Student: The target is a COX assembly mitochondrial protein from Pancrustacea: MAHSYGNEQQAPVVPLGSNKGGPHGLGDPDDRRLRKVEIEVLIPKIMRERAKTEKCVAEVKAFEDCCKDAGLFMVAKCQAPNDALKACSLRWYQNEQFKQECTEIYLEERKLFRETGLPKKFRK

The starting binder is a nanobody: QLQLVESGGGLVQAGGSMRLSCAASGSISGVLMGWHRQAPGKQRELVAAIRNDQTDYDDSVKGRFTISRDNTKNTVYLQMNSLKVEDTAVYYCARIVRGGFLIFYWGQGTQVTVSS

Predicted starting complex, target first:
């Protein structure tokens, strides 16, 4: 079983701009094509965050509660909730419908970025 | 990719001592490191963990085993004293990373055999 990549950042995903076209020179807002970095990095970041906050909520809570109480001993004491969270995360990462949902979320945010010239962080 | 290479295992009589080393290919400063062991037919289990100056031990080895580190050599040690036949296992060094969950990066393992 492949290991998940390590340290996730909590910052929101910033959509990819293009140097060609569009009202702000950030790319055509209506283009729905995806580049490799969007497919392999940016959309997976959205998937991991949404899995954590929407799909694997109980597993996240169980693991975090265990770790809060265990300190360094979390390595030993929290193996079961850790395994449950890993399994849940992998299941959603492999789910094609979920991937398509996250892709649509990404594309809508990219459309808004290219239309307004502002990443979500600055639009409120 | 951080690589971990264990050494120092072998055959030792009960009551004896042995020191295991885990050489890392990169910095271990601030990194959660662990020694685990796996006896035949059993699950791999944590023996000792270290991050900076904090250490913790499984109850079965407290008072007998000491985990330590040398950041200048990027090496973690496990000093094992008063060894028992029950300590016989393959010992694995691990780097443990916490993102959303714990991810373990393992060394190849070193065999420790304690004879009666």
């Amino acid at each position: 079983m492949a290991h998940s990549y390590g340290n996730e950042q909590q910052a929101p995903v910033v959509p990819l701009g293009s140097n060609k076209g569009g009202p702000h020179g950030l790319g055509d807002p209506d283009d729905r094509r995806l580049r490799k970095v969007e497919i392999e990095v940016l959309i997976p970041k959205i998937m991991r965050e949404r899995a954590k906050t929407e799909k694997c909520v109980a597993e996240v809570k169980a693991f975090e509660d265990c770790c809060k109480d265990a300190g360094l001993f979390m390595v030993a004491k929290c193996q079961a909730p850790n395994d449950a969270l890993k399994a849940c995360s992998l299941r959603w990462y492999q789910n094609e419908q979920f991937k398509q949902e996250c892709t649509e979320i990404y594309l809508e945010e990219r459309k808004l970025f290219r239309e307004t010239g502002l990443p979500k962080k600055f639009r409120k | 990719q951080l690589q971990l290479v264990e050494s120092g295992g072998g055959l030792v009589q009960a009551g004896g001592s042995m020191r295991l080393s885990c050489a890392a290919s990169g910095s271990i400063s601030g990194v959660l490191m662990g020694w685990h062991r796996q006896a035949p037919g059993k699950q791999r289990e944590l023996v000792a963990a270290i991050r900076n100056d904090q250490t913790d031990y499984d109850d079965s080895v407290k008072g007998r085993f000491t985990i330590s580190r040398d950041n200048t050599k990027n090496t973690v040690y496990l000093q094992m004293n008063s060894l028992k036949v029950e300590d016989t296992a393959v010992y694995y060094c691990a780097r443990i990373v916490r993102g959303g969950f714990l991810i373990f990066y393992w060394g190849q393992g070193t065999q420790v055999t304690v004879s009666s």

Where do they meet?

Tutor: The binder's CDR3 loop covers the target's hydrophobic Phe63, Met74 and Val75 and reaches along a helix to Asn82, Leu85 and Lys86. CDR2 lies against target Leu72 and Phe73. Numbering is sequential along each chain, with no antibody scheme. All structures and effects here come from comparing computed predictions, not from measurements.

Student: The first design changes binder Thr55 to Ile and Leu102 to Asp. Thr55 grazes target Leu72, while Leu102 rests on Phe63, Met74 and Asn82, its backbone hydrogen-bonded to Asn82. Is binding enhanced?

Tutor: No, predicted binding is greatly diminished, and no reliable pose emerges. Burying a charged aspartate in that hydrophobic patch is probably costly, though Ile55 may contribute.

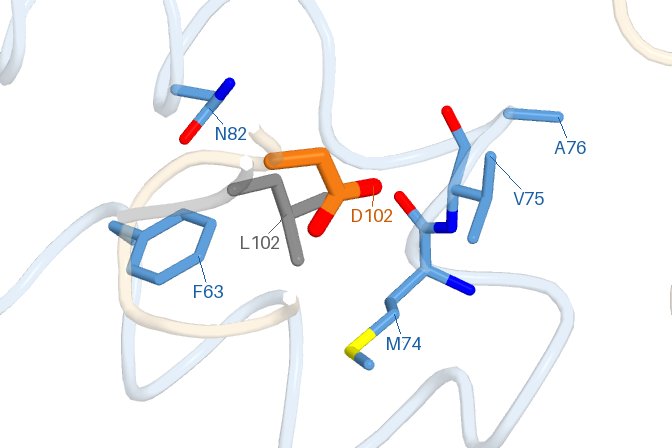
Leu102 to Asp is overlaid on the earlier pose near target Phe63, Met74 and Asn82, with the old side chain gray, the new orange and target residues blue. In every panel, a dashed line is a polar contact in that particular model; the text follows the consensus of the predictions, so the two can differ.

Student: Binder Gln54 touches target Leu72, and Phe104 touches target Val75. Would you expect Gln54 to Tyr with Phe104 to His to loosen the hold?

Tutor: Yes, it is predicted to loosen. The binder cannot be placed confidently, so I can only infer that the more polar histidine suits Val75 less well.

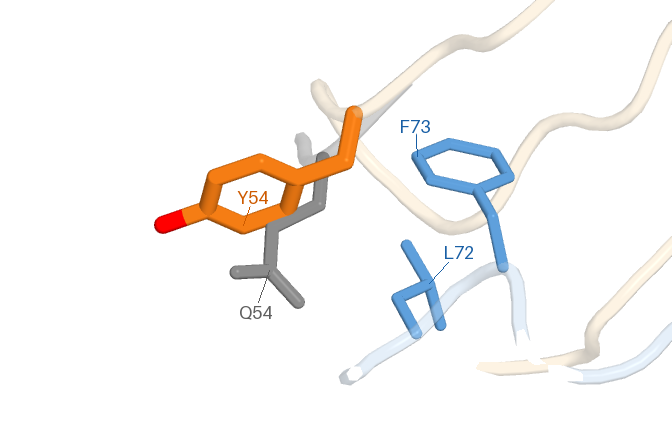
Gln54 to Tyr is shown beside target Leu72 and Phe73.

Student: Next come Gly100 to Ser, Phe101 to Leu and Phe104 to Asn. On the target, the glycine brushes Phe63 and Leu85, position 101 meets Leu85 and Lys86, and 104 meets Val75. Would this be preferred over the baseline, our best design so far?

Tutor: No, the baseline is predicted to bind better. Ser100 makes only light contact, Leu101 adds target Asn82, and Asn104 scarcely reaches Val75, which binder Leu46 also leaves. Uncovering that hydrophobic valine may explain the loss.

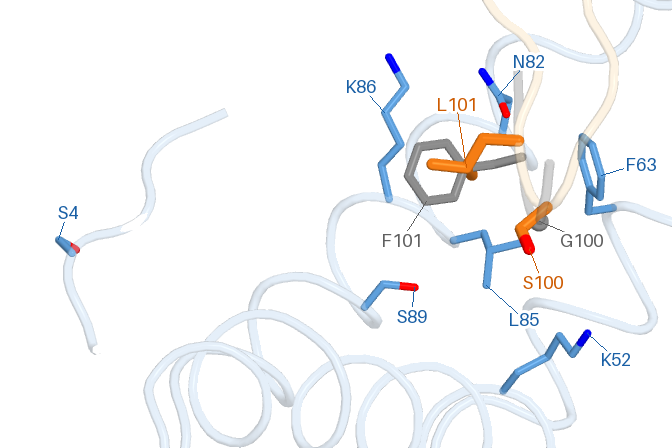
Phe101 to Leu and Gly100 to Ser appear with target Phe63, Asn82, Leu85 and Lys86.

Student: Is binding enhanced by Leu102 to Asn with Phe104 to Tyr? The old residues cover the target's Phe63 and Met74 patch and its Val75, respectively.

Tutor: No, computed binding is sharply diminished, with no dependable pose. As with aspartate, a small polar side chain at 102 seems a poor match, although Tyr104 is not tested separately.

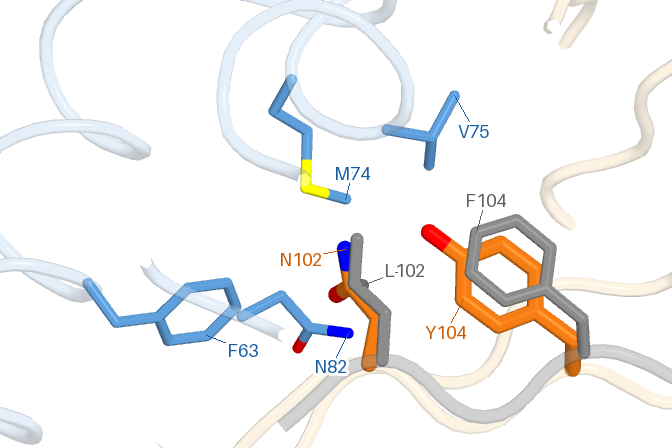
Leu102 to Asn and Phe104 to Tyr appear with target Phe63, Met74, Val75 and Asn82.

Student: Binder Ala49 grazes target Leu72, Arg98 lies on target Cys67 and Met74, Phe101 meets target Leu85 and Lys86, and Tyr105 has no steady partner. Would Ala49 to Tyr, Arg98 to Leu, Phe101 to Tyr and Tyr105 to Trp loosen the hold?

Tutor: Yes, the modelled hold loosens greatly. Tyrosine might crowd the space around 49, but with four mutations and no trustworthy pose, the cause stays open.

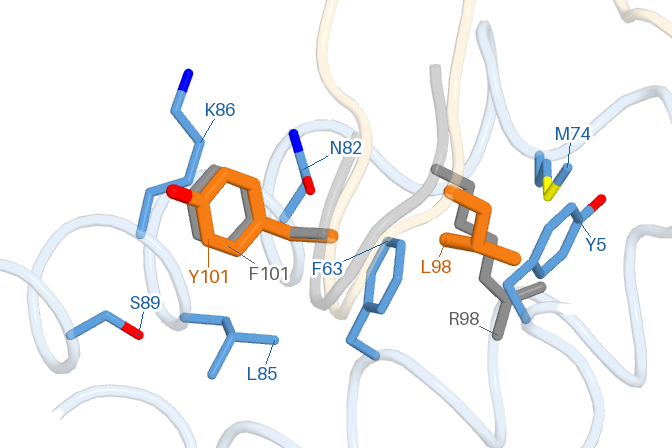
Phe101 to Tyr and Arg98 to Leu are shown with target Phe63, Met74, Leu85 and Lys86.

Student: Suppose Phe101 to Tyr, beside target Leu85 and Lys86, comes only with Asp56 to Glu, whose aspartate touches target Leu72 and Phe73. Would that be preferred?

Tutor: Yes, it is predicted to bind better and becomes the baseline. Tyr101 keeps the same partners, and Glu56 keeps only Leu72. The contacts don't explain the gain or show which mutation supplies it.

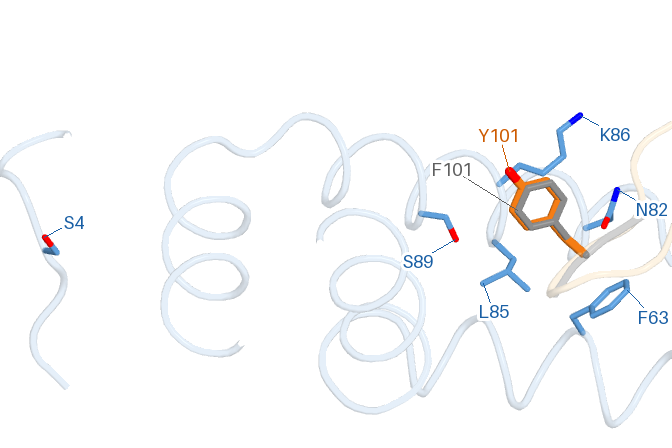
Phe101 to Tyr is shown with target Asn82, Leu85, Lys86 and Ser89.

Student: From there, take Arg51 to Asp, Glu56 to Gln, Asp58 to Glu and Gly100 to Leu. The first two positions contact target Leu72, Asp58 skims target Phe73, and Gly100 skims target Phe63 and Leu85. Is binding enhanced?

Tutor: No, predicted binding is essentially unaltered, so the baseline stays. Leu100 settles on target Lys52 and Leu85, and Gln56 adds Phe73, but binder positions 51, 54 and 58 lose some contact. Gains and losses may cancel.

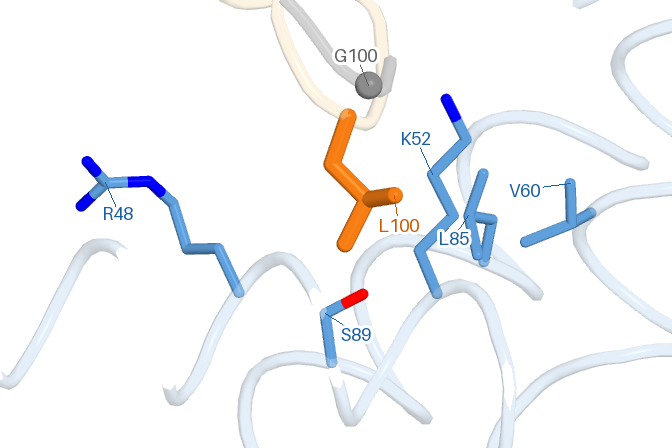
Gly100 to Leu appears with target Lys52, Leu85 and Ser89.

Student: Would you expect Asp58 to Ser, Ile96 to Val, Arg98 to Lys and Leu102 to Phe to loosen the hold? Asp58 skims target Phe73, Ile96 touches target Val75, and the other two share target Phe63 and Met74.

Tutor: No, the predicted hold is about unchanged, and the baseline stays. In a shifted pose, Ser58 meets Phe73, Val96 keeps Val75, Lys98 forms a salt bridge with target Glu64, and Phe102 adds target Cys67, Val75 and Cys78. Extra contacts alone need not improve a design.

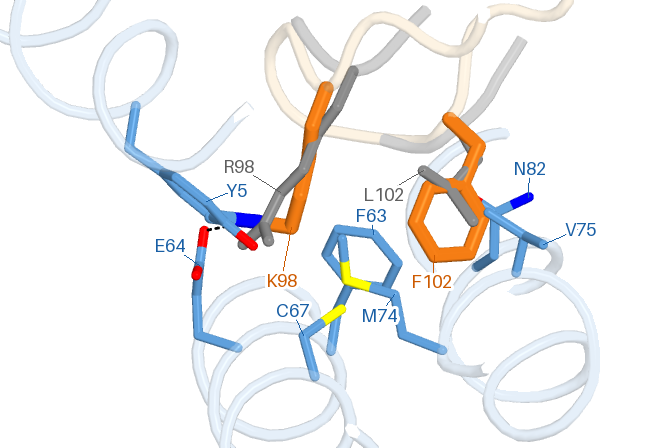
Leu102 to Phe and Arg98 to Lys appear with target Phe63, Glu64, Cys67 and Met74.

Student: Would Gln54 to Arg with Leu102 to Tyr be preferred? The glutamine sits on target Leu72, the leucine on Phe63, Met74 and Asn82.

Tutor: No, the baseline is expected to bind better. Arg54 keeps Leu72, and Tyr102 adds target Cys67 and Val75, while binder Leu46 loses Val75. The tyrosine's hydroxyl finds no hydrogen-bond partner on the target here, which may make burying it costly.

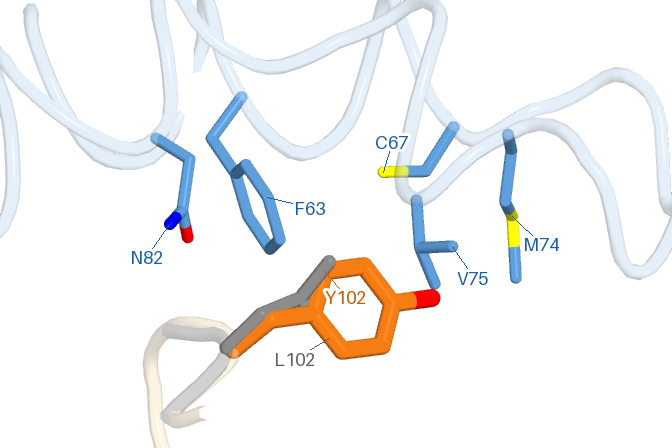
Leu102 to Tyr is shown among target Phe63, Cys67, Met74, Val75 and Asn82.

Student: Now consider Ala49 to Val, Glu56 to Trp, Tyr101 to Met and Leu102 to Trp. The first two border target Leu72, the tyrosine covers Leu85 and Lys86, and the leucine fills the Phe63 patch. Is binding enhanced?

Tutor: No, it is greatly diminished in the prediction. Val49 meets Leu72, Met101 keeps its partners, and both tryptophans widen their contacts, but the pose shifts. Their bulk may push the binder out of a better fit.

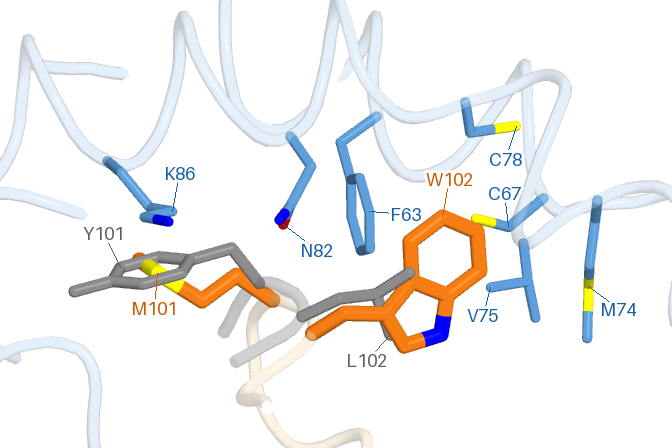
Leu102 to Trp and Tyr101 to Met appear with target Phe63, Met74, Asn82 and Lys86.

Student: Binder Arg51 leans on target Leu72, and Leu102 on target Phe63 and Met74. Would Arg51 to Trp with Leu102 to Arg loosen the hold?

Tutor: Yes, it is predicted to loosen severely, leaving no credible pose. Trp51 may share the blame, but designs with either charge at 102 fare badly, as a hydrophobic patch would suggest.

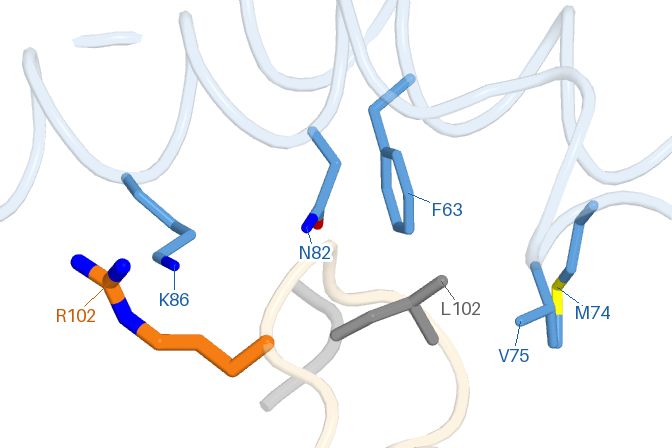
Leu102 to Arg is overlaid on the earlier pose near target Phe63, Met74 and Asn82.

Student: Would Gln54 to Ile, Tyr101 to Trp and Leu102 to Trp be preferred? The old residues contact target Leu72, the Leu85 and Lys86 pair, and the Phe63 patch, respectively.

Tutor: No, the baseline has the better predicted binding. Ile54 keeps Leu72, Trp101 extends to target Ser89 and Leu90, and Trp102 spreads across its patch. Again the pose shifts, and binder Arg98 loses target Cys67, so tryptophan may be too large at 102.

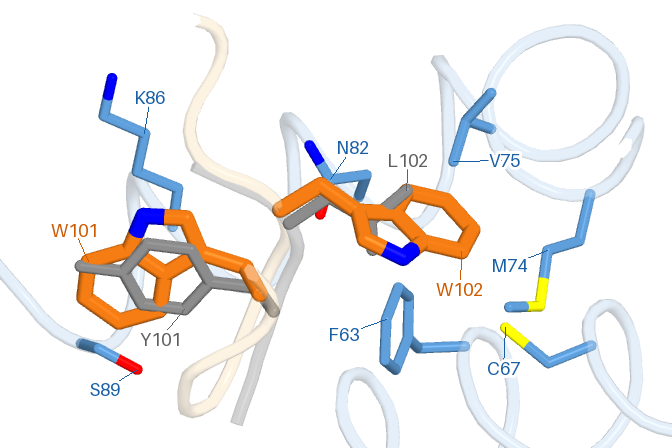
Leu102 to Trp and Tyr101 to Trp are shown with target Phe63, Met74, Lys86 and Ser89.

Student: In CDR1, Leu32 touches target Val75. Binder Arg98 covers target Phe63, Cys67 and Met74, alongside Leu102 in its usual patch. Is binding enhanced by Leu32 to Gln, Arg98 to Phe and Leu102 to Tyr?

Tutor: Yes, predicted binding is enhanced, making this the baseline. Gln32 hydrogen-bonds to the backbone of target Leu72, and Phe98 rests on Met74. Tyr102 fills the patch and now hydrogen-bonds to the backbone of target Val75 and Gln79. A satisfied hydroxyl may be what separates this from the earlier Tyr102 design.

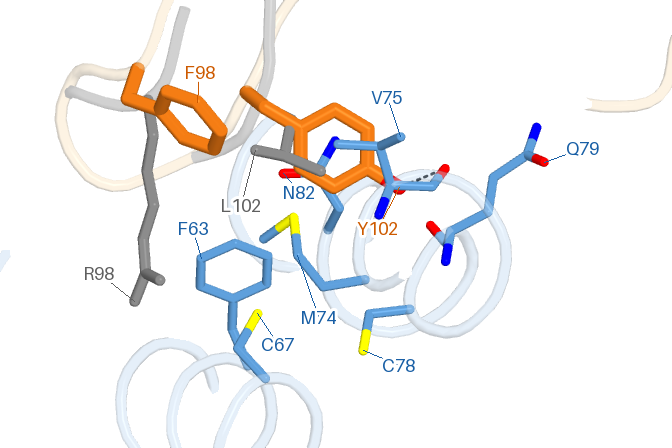
Leu102 to Tyr and Arg98 to Phe appear with target Phe63, Met74, Val75 and Gln79.

Student: Would you expect Gln32 to Leu and Tyr102 to Leu, replacing both side chains that bond to the target's backbone, to loosen the hold?

Tutor: Yes, the computed hold loosens greatly. Leu32 touches target Leu72 and Val75, and Leu102 resumes its old contacts, but those side-chain hydrogen bonds vanish. Phe98 alone cannot sustain the gain, so Gln32, Tyr102 or both matter.

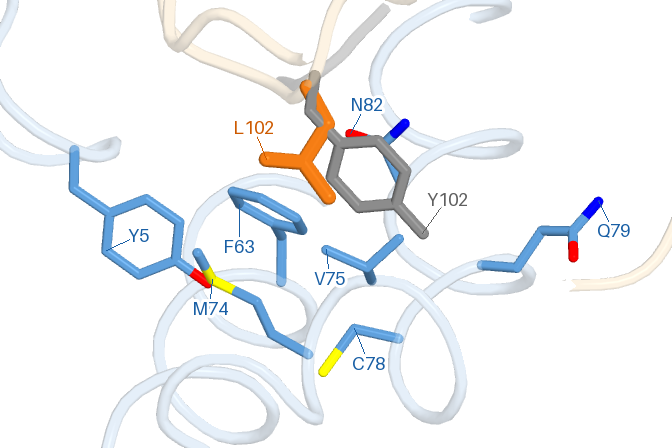
Tyr102 to Leu is shown with target Phe63, Met74, Val75, Gln79 and Asn82.

Student: Binder Ile50 and Thr55 only brush target Leu72, while Tyr101 lies on target Leu85 and Lys86. Would Ile50 to Val, Thr55 to Ala and Tyr101 to Lys be preferred?

Tutor: No, the baseline is predicted to bind far better, and this design has no reliable placement. Lys101 would remove a ring and put positive charge near Lys86, a plausible penalty, though the CDR2 mutations could also contribute.

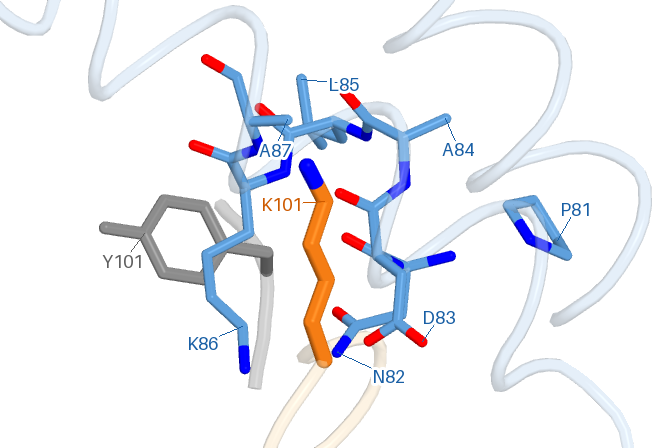
Tyr101 to Lys is overlaid on the earlier pose near target Asn82, Leu85 and Lys86.

Student: Is binding enhanced by Gln54 to Arg, Ile96 to Val, Ile103 to Thr and Phe104 to Leu? Gln54 touches target Leu72, positions 96 and 104 touch target Val75, and Ile103 has no steady contact.

Tutor: Yes, modelled binding is enhanced, and these mutations are kept. Arg54 stays on Leu72, Val96 and Leu104 still cover Val75, and Thr103 grazes target Lys86. The contacts change too little to explain the gain.

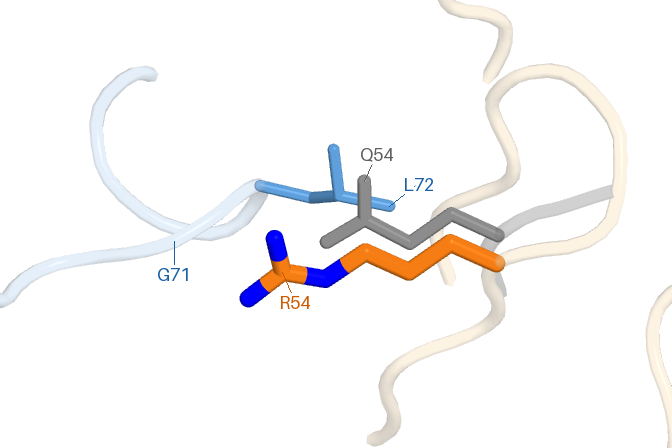
Gln54 to Arg is shown beside target Gly71 and Leu72.

Student: Which design is best overall?

Tutor: The one just described: QLQLVESGGGLVQAGGSMRLSCAASGSISGVQMGWHRQAPGKQRELVAAIRNDRTEYDDSVKGRFTISRDNTKNTVYLQMNSLKVEDTAVYYCARVVFGGYYTLYWGQGTQVTVSS

It carries Gln32, Arg54, Glu56, Val96, Phe98, Tyr101, Tyr102, Thr103 and Leu104. It is predicted to bind far better than the start, with moderate confidence in the modelled interface.

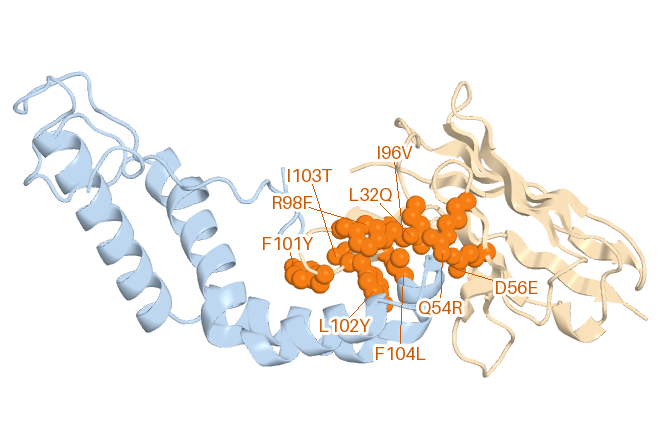
The final complex shows the target in pale blue and the binder in pale orange, with side chains that differ from the start as orange spheres.

Student: What does this target want from a binder?

Tutor: The predictions favor hydrophobic packing supported by hydrogen bonds to the target's backbone. Binder position 102 needs to cover target Phe63 and Met74 while its backbone bonds to Asn82. Leucine serves, and tyrosine does best when its hydroxyl finds backbone partners, in company with binder Gln32 and Phe98.

They also favor an aromatic ring such as tyrosine at 101 against target Leu85 and Lys86, and nonpolar side chains at 96 and 104 over target Val75. Around target Leu72 and Phe73, long polar binder residues such as Gln32, Arg54 and Glu56 fit well.

Because the mutations come in groups, the warnings are inferences too: avoid charged or small polar residues at 102, lysine at 101, polar residues at 104, and tryptophans that add contact while displacing the pose.